The target was a leucine-rich repeat domain-containing protein from Salmonella enterica.

Target sequence: MFDLIKHLNENDIEHTVSDLGNITVTGNLDLRHVSGVDALPDNLTVVGALNLSYTSITNLPDNLTFSSLDLRDTSITNLPDNLTVGEVVFLSRSSTITIPDNFSGTTVFLDA

Starting nanobody (VHH), numbered sequentially along the chain: EVQLVESGGGLVQAGGSLRLSCVASGIDIEDSILAWYRQPPGNERDWVATIYRSSKVYADSVKGRFTVSRDNAKNTLYLQMNSLEPEDTATYYCWDFEDNIWGQGTLVTVSS

Co-folded model of the target and the binder:
């Protein structure tokens, strides 16, 4: 399982951890091409951009918060209904992802 | 430091046209996901268009009227706005996904 805290510390990525153990990344989190990103912890907040493109992730965590999210070239098949989206989710044009009816963000489908 | 600077806004009659520019510095826009957003007076910011490589995607409200493009040599993103309507009145912002950086905005006012 991917160890997000270890990754944040090793790469000097500014973050806080709440008393309940919830992680907030105070800026952007770029995990594009990072090997072994198969999951993220529940209740993660990324204040800025979260890039998960080209990762092995198959499911988003519960209660994920972000301004923008790049999911291009992942195996994600569903967006959970408990996301907090500031702006946008980017998806591959070839994606057959299921988007919940009550999704509050903008989805944008991009080529390669 | 990444900076985006919008220009080209102004007052225009309904049915008119404007071209907005967004000059980028500190990044190479060729492989960036870039977008135009707009904030109507007293309202939340709305997505308008996204460009990534050859992919161009538009909000339904502007399809067929607005065209996003870029000039890599000038590191500049453009928004050509035709057939403007009073409902297009807003401050227009360009946005860079990877750095989560917004420009200062340029005001477009469309009078009836």

All structures and effects on binding described here were predicted computationally, and none was measured.

The first candidate applied S55L to the starting design, which served as the initial template. Ser55, in CDR2, had donated or accepted a hydrogen bond with target Arg93. The modelled interaction became much weaker, and no reliable binding pose emerged. Leucine cannot form that bond, and its bulk probably suited this polar site poorly.

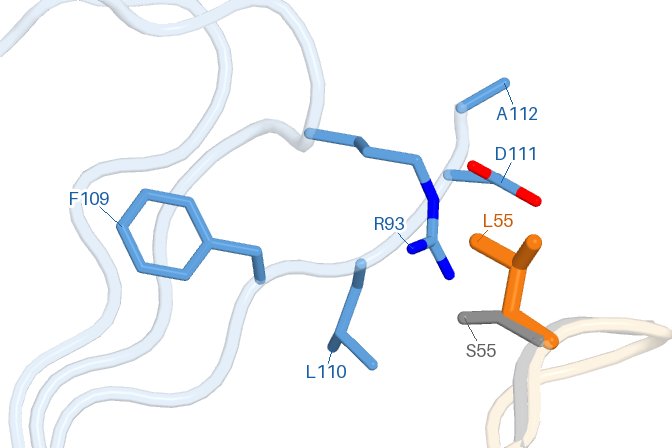
S55L laid onto the template's pose near target Arg93 and Phe109 to Ala112, with the old side chain gray, the new one orange and target residues blue. In every panel, a dashed line is a polar contact in that particular model; only those that persist from model to model count as bonds in the text.

D99E lengthened an acidic CDR3 residue whose backbone was hydrogen-bonded to target Asn28. This strengthened the modelled interaction, and the candidate became the template. Glu99 made the same backbone bond, so its contacts did not explain the gain.

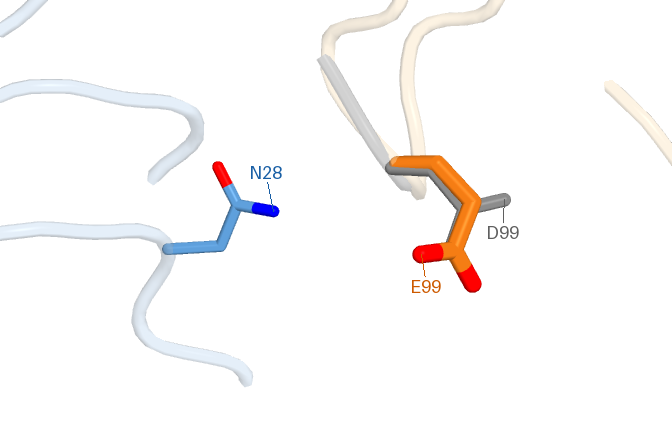
D99E beside target Asn28.

In this template, binder Ser55 lay against target Asp111 and hydrogen-bonded to its backbone. The next candidate replaced it through S55F. A much weaker modelled interaction resulted, with no dependable placement of the nanobody. The aromatic ring removed the hydroxyl and may have been too large for the space beside the target's C-terminal residues.

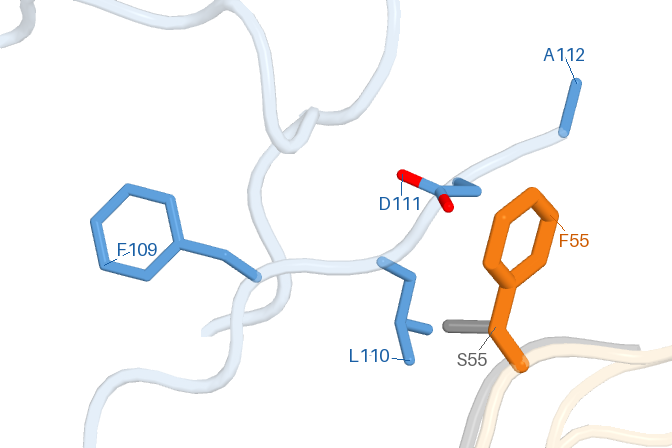
S55F laid onto the template's pose beside target Phe109, Leu110, Asp111 and Ala112.

N100D introduced a negative charge in CDR3, where Asn100 only grazed target Asn28, Gly48, Ala49 and Ser67. The modelled interaction was essentially unchanged, and the template was retained. Asp100 brushed the same residues, suggesting that a side chain of similar shape could sit here with or without a charge.

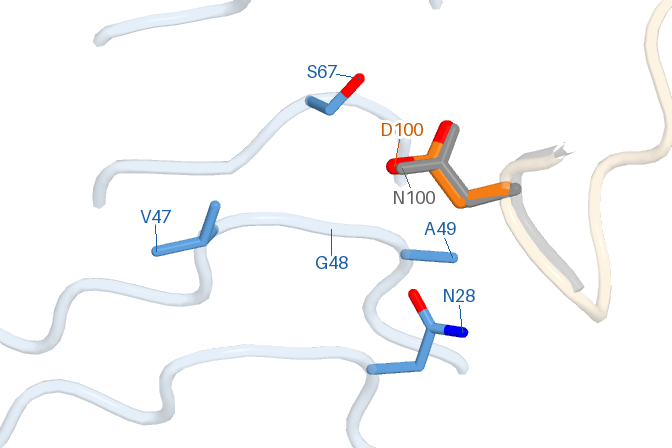
N100D near target Asn28, Val47, Gly48, Ala49 and Ser67.

S55M placed a long, flexible side chain where binder Ser55 contacted target Asp111 and bonded to its backbone. The modelled interaction weakened sharply, leaving the pose uncertain. Flexibility apparently did not compensate for greater size and the loss of a polar group, in line with the leucine and phenylalanine results.

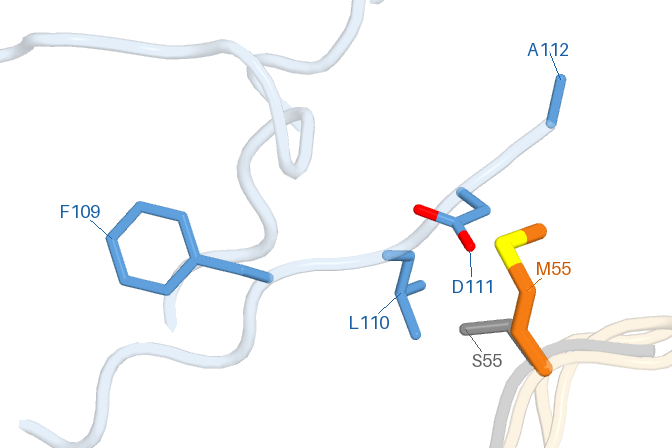
S55M laid onto the template's pose alongside target Phe109 to Ala112.

S55D exchanged the same serine, still bonded to the backbone of target Asp111, for a carboxylate. Here the modelled interaction grew stronger, and the edit joined D99E in the template. Asp55 kept the backbone bond, formed a salt bridge with target Arg93 and rested against Leu110. The salt bridge likely outweighed any repulsion from the nearby Asp111 side chain.

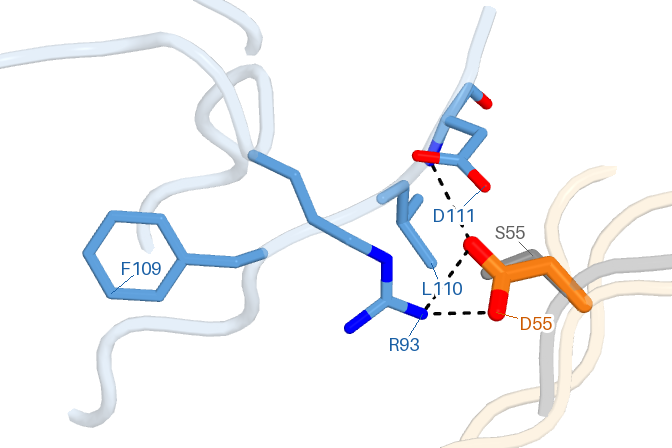
S55D with target Arg93, Phe109, Leu110 and Asp111.

Y52R altered a CDR2 tyrosine that lay against target Arg72 and Leu110. No appreciable change in the modelled interaction followed, and the edit was not adopted. Arg52 still touched Arg72 and gained a hydrogen bond to the backbone of target Ala112, but no longer contacted Leu110. That loss, together with the pairing of two positive charges, may have cancelled the benefit of the new bond.

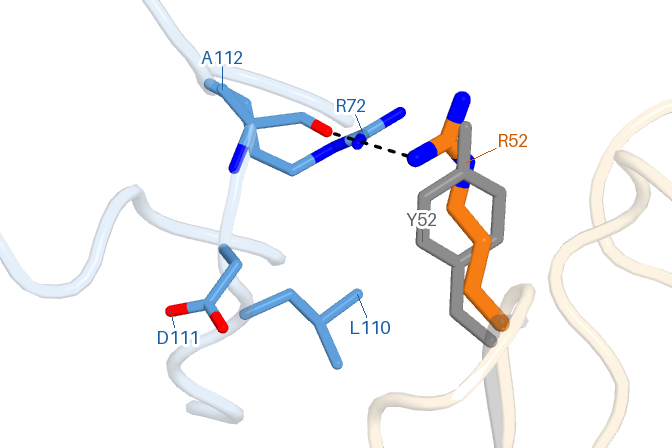
Y52R with target Arg72, Leu110, Asp111 and Ala112.

V57I added one carbon to a CDR2 valine resting on target Val108. The modelled interaction got weaker, so valine stayed. Ile57 touched the same target residue and found no new partner. The contacts gave no clear cause, although a snug fit against the target strand could have left little room for the addition.

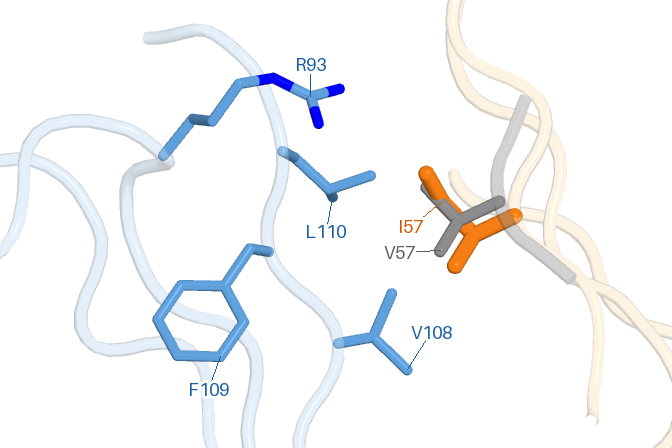
V57I near target Arg93, Val108, Phe109 and Leu110.

D55P changed the binder aspartate that paired with target Arg93, touched Leu110 and bonded to the Asp111 backbone. The candidate showed a far weaker modelled interaction and could not be positioned with confidence. Proline has neither a polar side chain nor a backbone amide hydrogen, and it could also have distorted CDR2. Its small size suggested that bulk was not the only concern at this position.

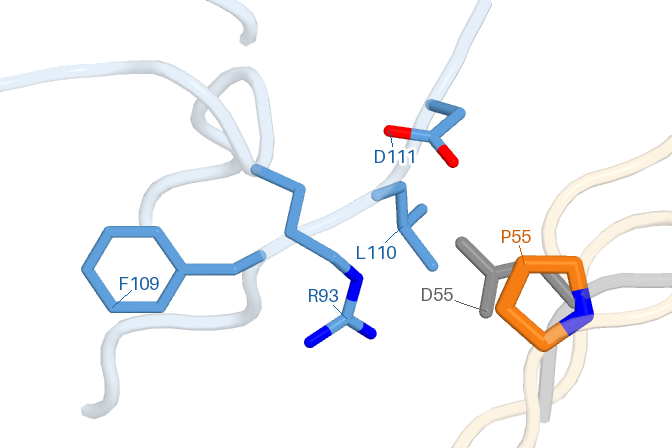
D55P with target Arg93, Phe109, Leu110 and Asp111.

With V57F, an aromatic ring replaced the binder valine in contact with target Val108. The modelled interaction became markedly weaker, and no trustworthy pose was obtained. Taken with isoleucine, this pointed to a size limit, since the larger side chain carried the larger penalty.

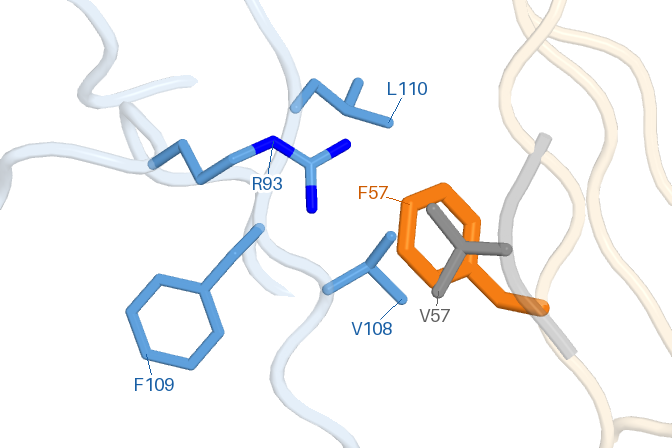
V57F near target Arg93, Val108, Phe109 and Leu110.

N100F edited the CDR3 asparagine, which in the current template sat against target Gly48. A large weakening of the modelled interaction followed, and the binding arrangement was left unresolved. Because aspartate had been tolerated, the ring's size or nonpolar character was the likely difficulty so close to the target backbone.

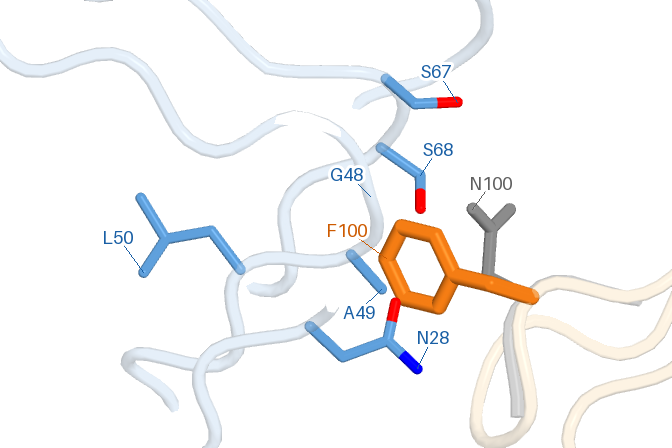
N100F laid onto the template's pose near target Asn28, Gly48 to Leu50, Ser67 and Ser68.

T50P substituted proline for a threonine at the start of CDR2 that touched target Val108. The modelled interaction came out stronger, and this candidate became the template. Pro50 kept the Val108 contact, while the surrounding interface shifted. Binder Ile33 reached target Arg72, the backbone of binder Lys56 bonded to target Arg93, and binder Val57 met target Leu110, whereas binder Trp47 lost contact with target Thr106. The rigid, nonpolar ring may have suited Val108 and seated the neighbouring loops more favorably.

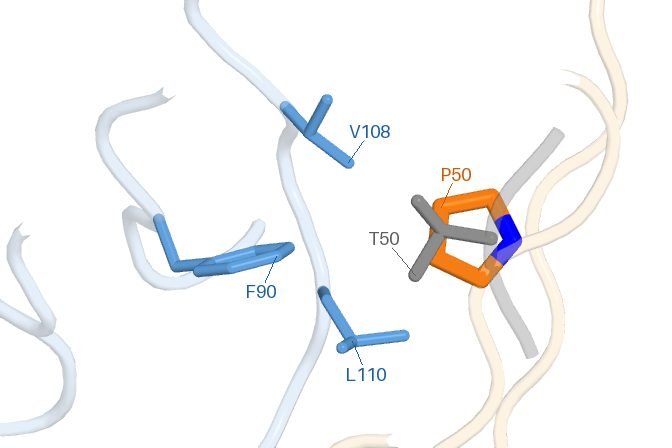
T50P with target Phe90, Val108 and Leu110.

I29L swapped a CDR1 isoleucine, which had no persistent contact with the target, for its isomer. The modelled interaction held steady, and the template was kept. Leu29 also stayed clear of the target, so this conservative change presumably had little means of affecting the interface.

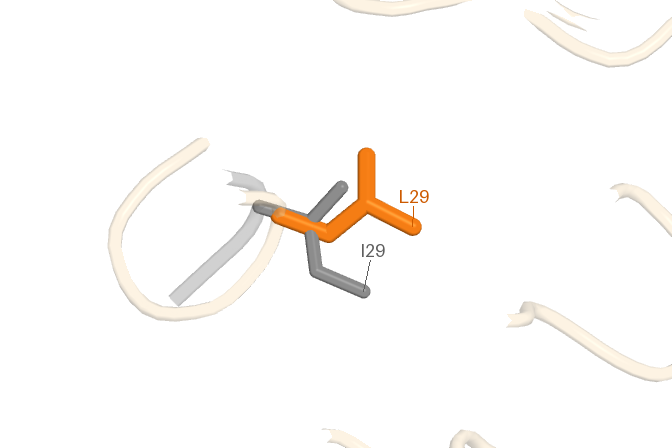
I29L, with no target residue close enough to be drawn.

E98D shortened a CDR3 glutamate that sat near the similarly charged target Asp30. This left the modelled interaction about the same, and the edit was not carried forward. Asp98 was no longer close to that charge, and its backbone bonded to target Asn28. Neither change appeared to matter much.

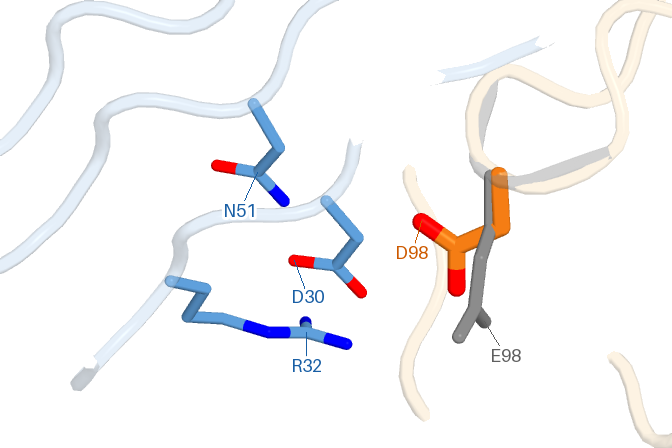
E98D near target Asp30, Arg32 and Asn51.

F97Y added a hydroxyl to the CDR3 phenylalanine that nestled among target Ala49, Asn51, Ser68, Leu69, Asp70 and Phe90. The modelled interaction was far weaker, with no convincing pose. The ring probably fitted this patch closely enough that a hydroxyl at its tip would either clash or be buried without a suitable partner.

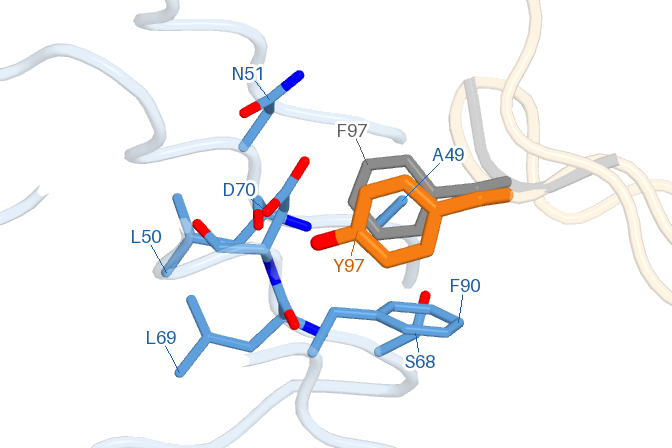
F97Y laid onto the template's pose among target Ala49 to Asn51, Ser68 to Asp70 and Phe90.

E98L removed the charge from binder Glu98, the neighbour of target Asp30. The modelled interaction neither strengthened nor weakened noticeably, and the template stood. Leu98 made a backbone hydrogen bond to target Asn28, while binder Trp95 lost its contact with target Val88. Since glutamate, aspartate and leucine fared alike, repulsion from Asp30 seemed to cost little.

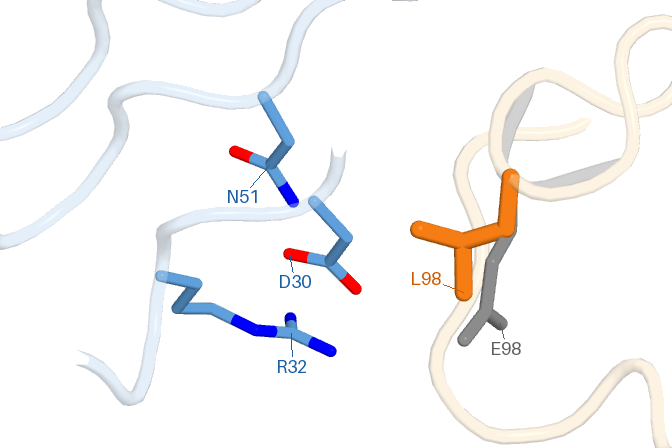
E98L near target Asp30, Arg32 and Asn51.

The best design combined T50P, S55D and D99E. Its modelled interaction was much stronger than that of the starting nanobody, and its interface was predicted with confidence.

Final sequence: EVQLVESGGGLVQAGGSLRLSCVASGIDIEDSILAWYRQPPGNERDWVAPIYRSDKVYADSVKGRFTVSRDNAKNTLYLQMNSLEPEDTATYYCWDFEENIWGQGTLVTVSS

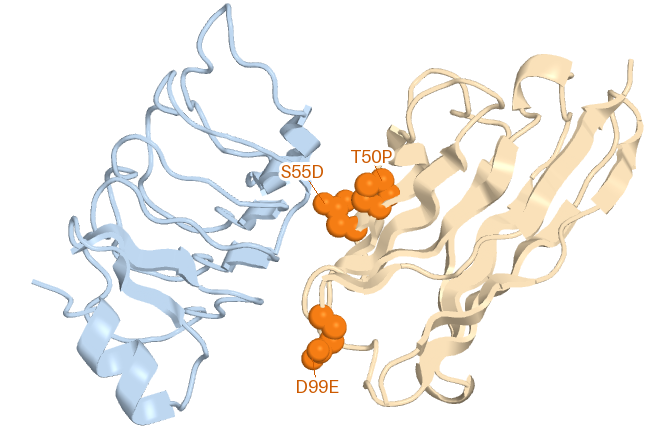
The whole final complex, with the target pale blue, the binder pale orange and the side chains that differ from the start shown as orange spheres.

Overall, the predictions favored a closely fitted, largely nonpolar contact with the target's strands, flanked by polar interactions. In CDR3, binder Phe97 and Trp95 covered the area around target Ser68 and Phe90, and position 97 was best left as phenylalanine without a hydroxyl. Around target Val108 and Leu110, the preferred binder residues were compact and nonpolar, with proline at 50 and valine at 57. Binder Ile33, Trp47 and Tyr52 extended this surface, and framework Arg45 formed a salt bridge with target Glu87. Of these supporting residues only Tyr52 was varied, and arginine offered no advantage there.

At binder position 55, the predictions favored a short polar side chain, preferably aspartate, able to pair with target Arg93 while bonding to the Asp111 backbone. Glutamate was preferred to aspartate at 99 for reasons that remained unclear, and positions 29 and 98 accepted the replacements tried. The changes to avoid, as modelled, were nonpolar residues at 55, side chains larger than valine at 57, tyrosine at 97 and a bulky ring at 100.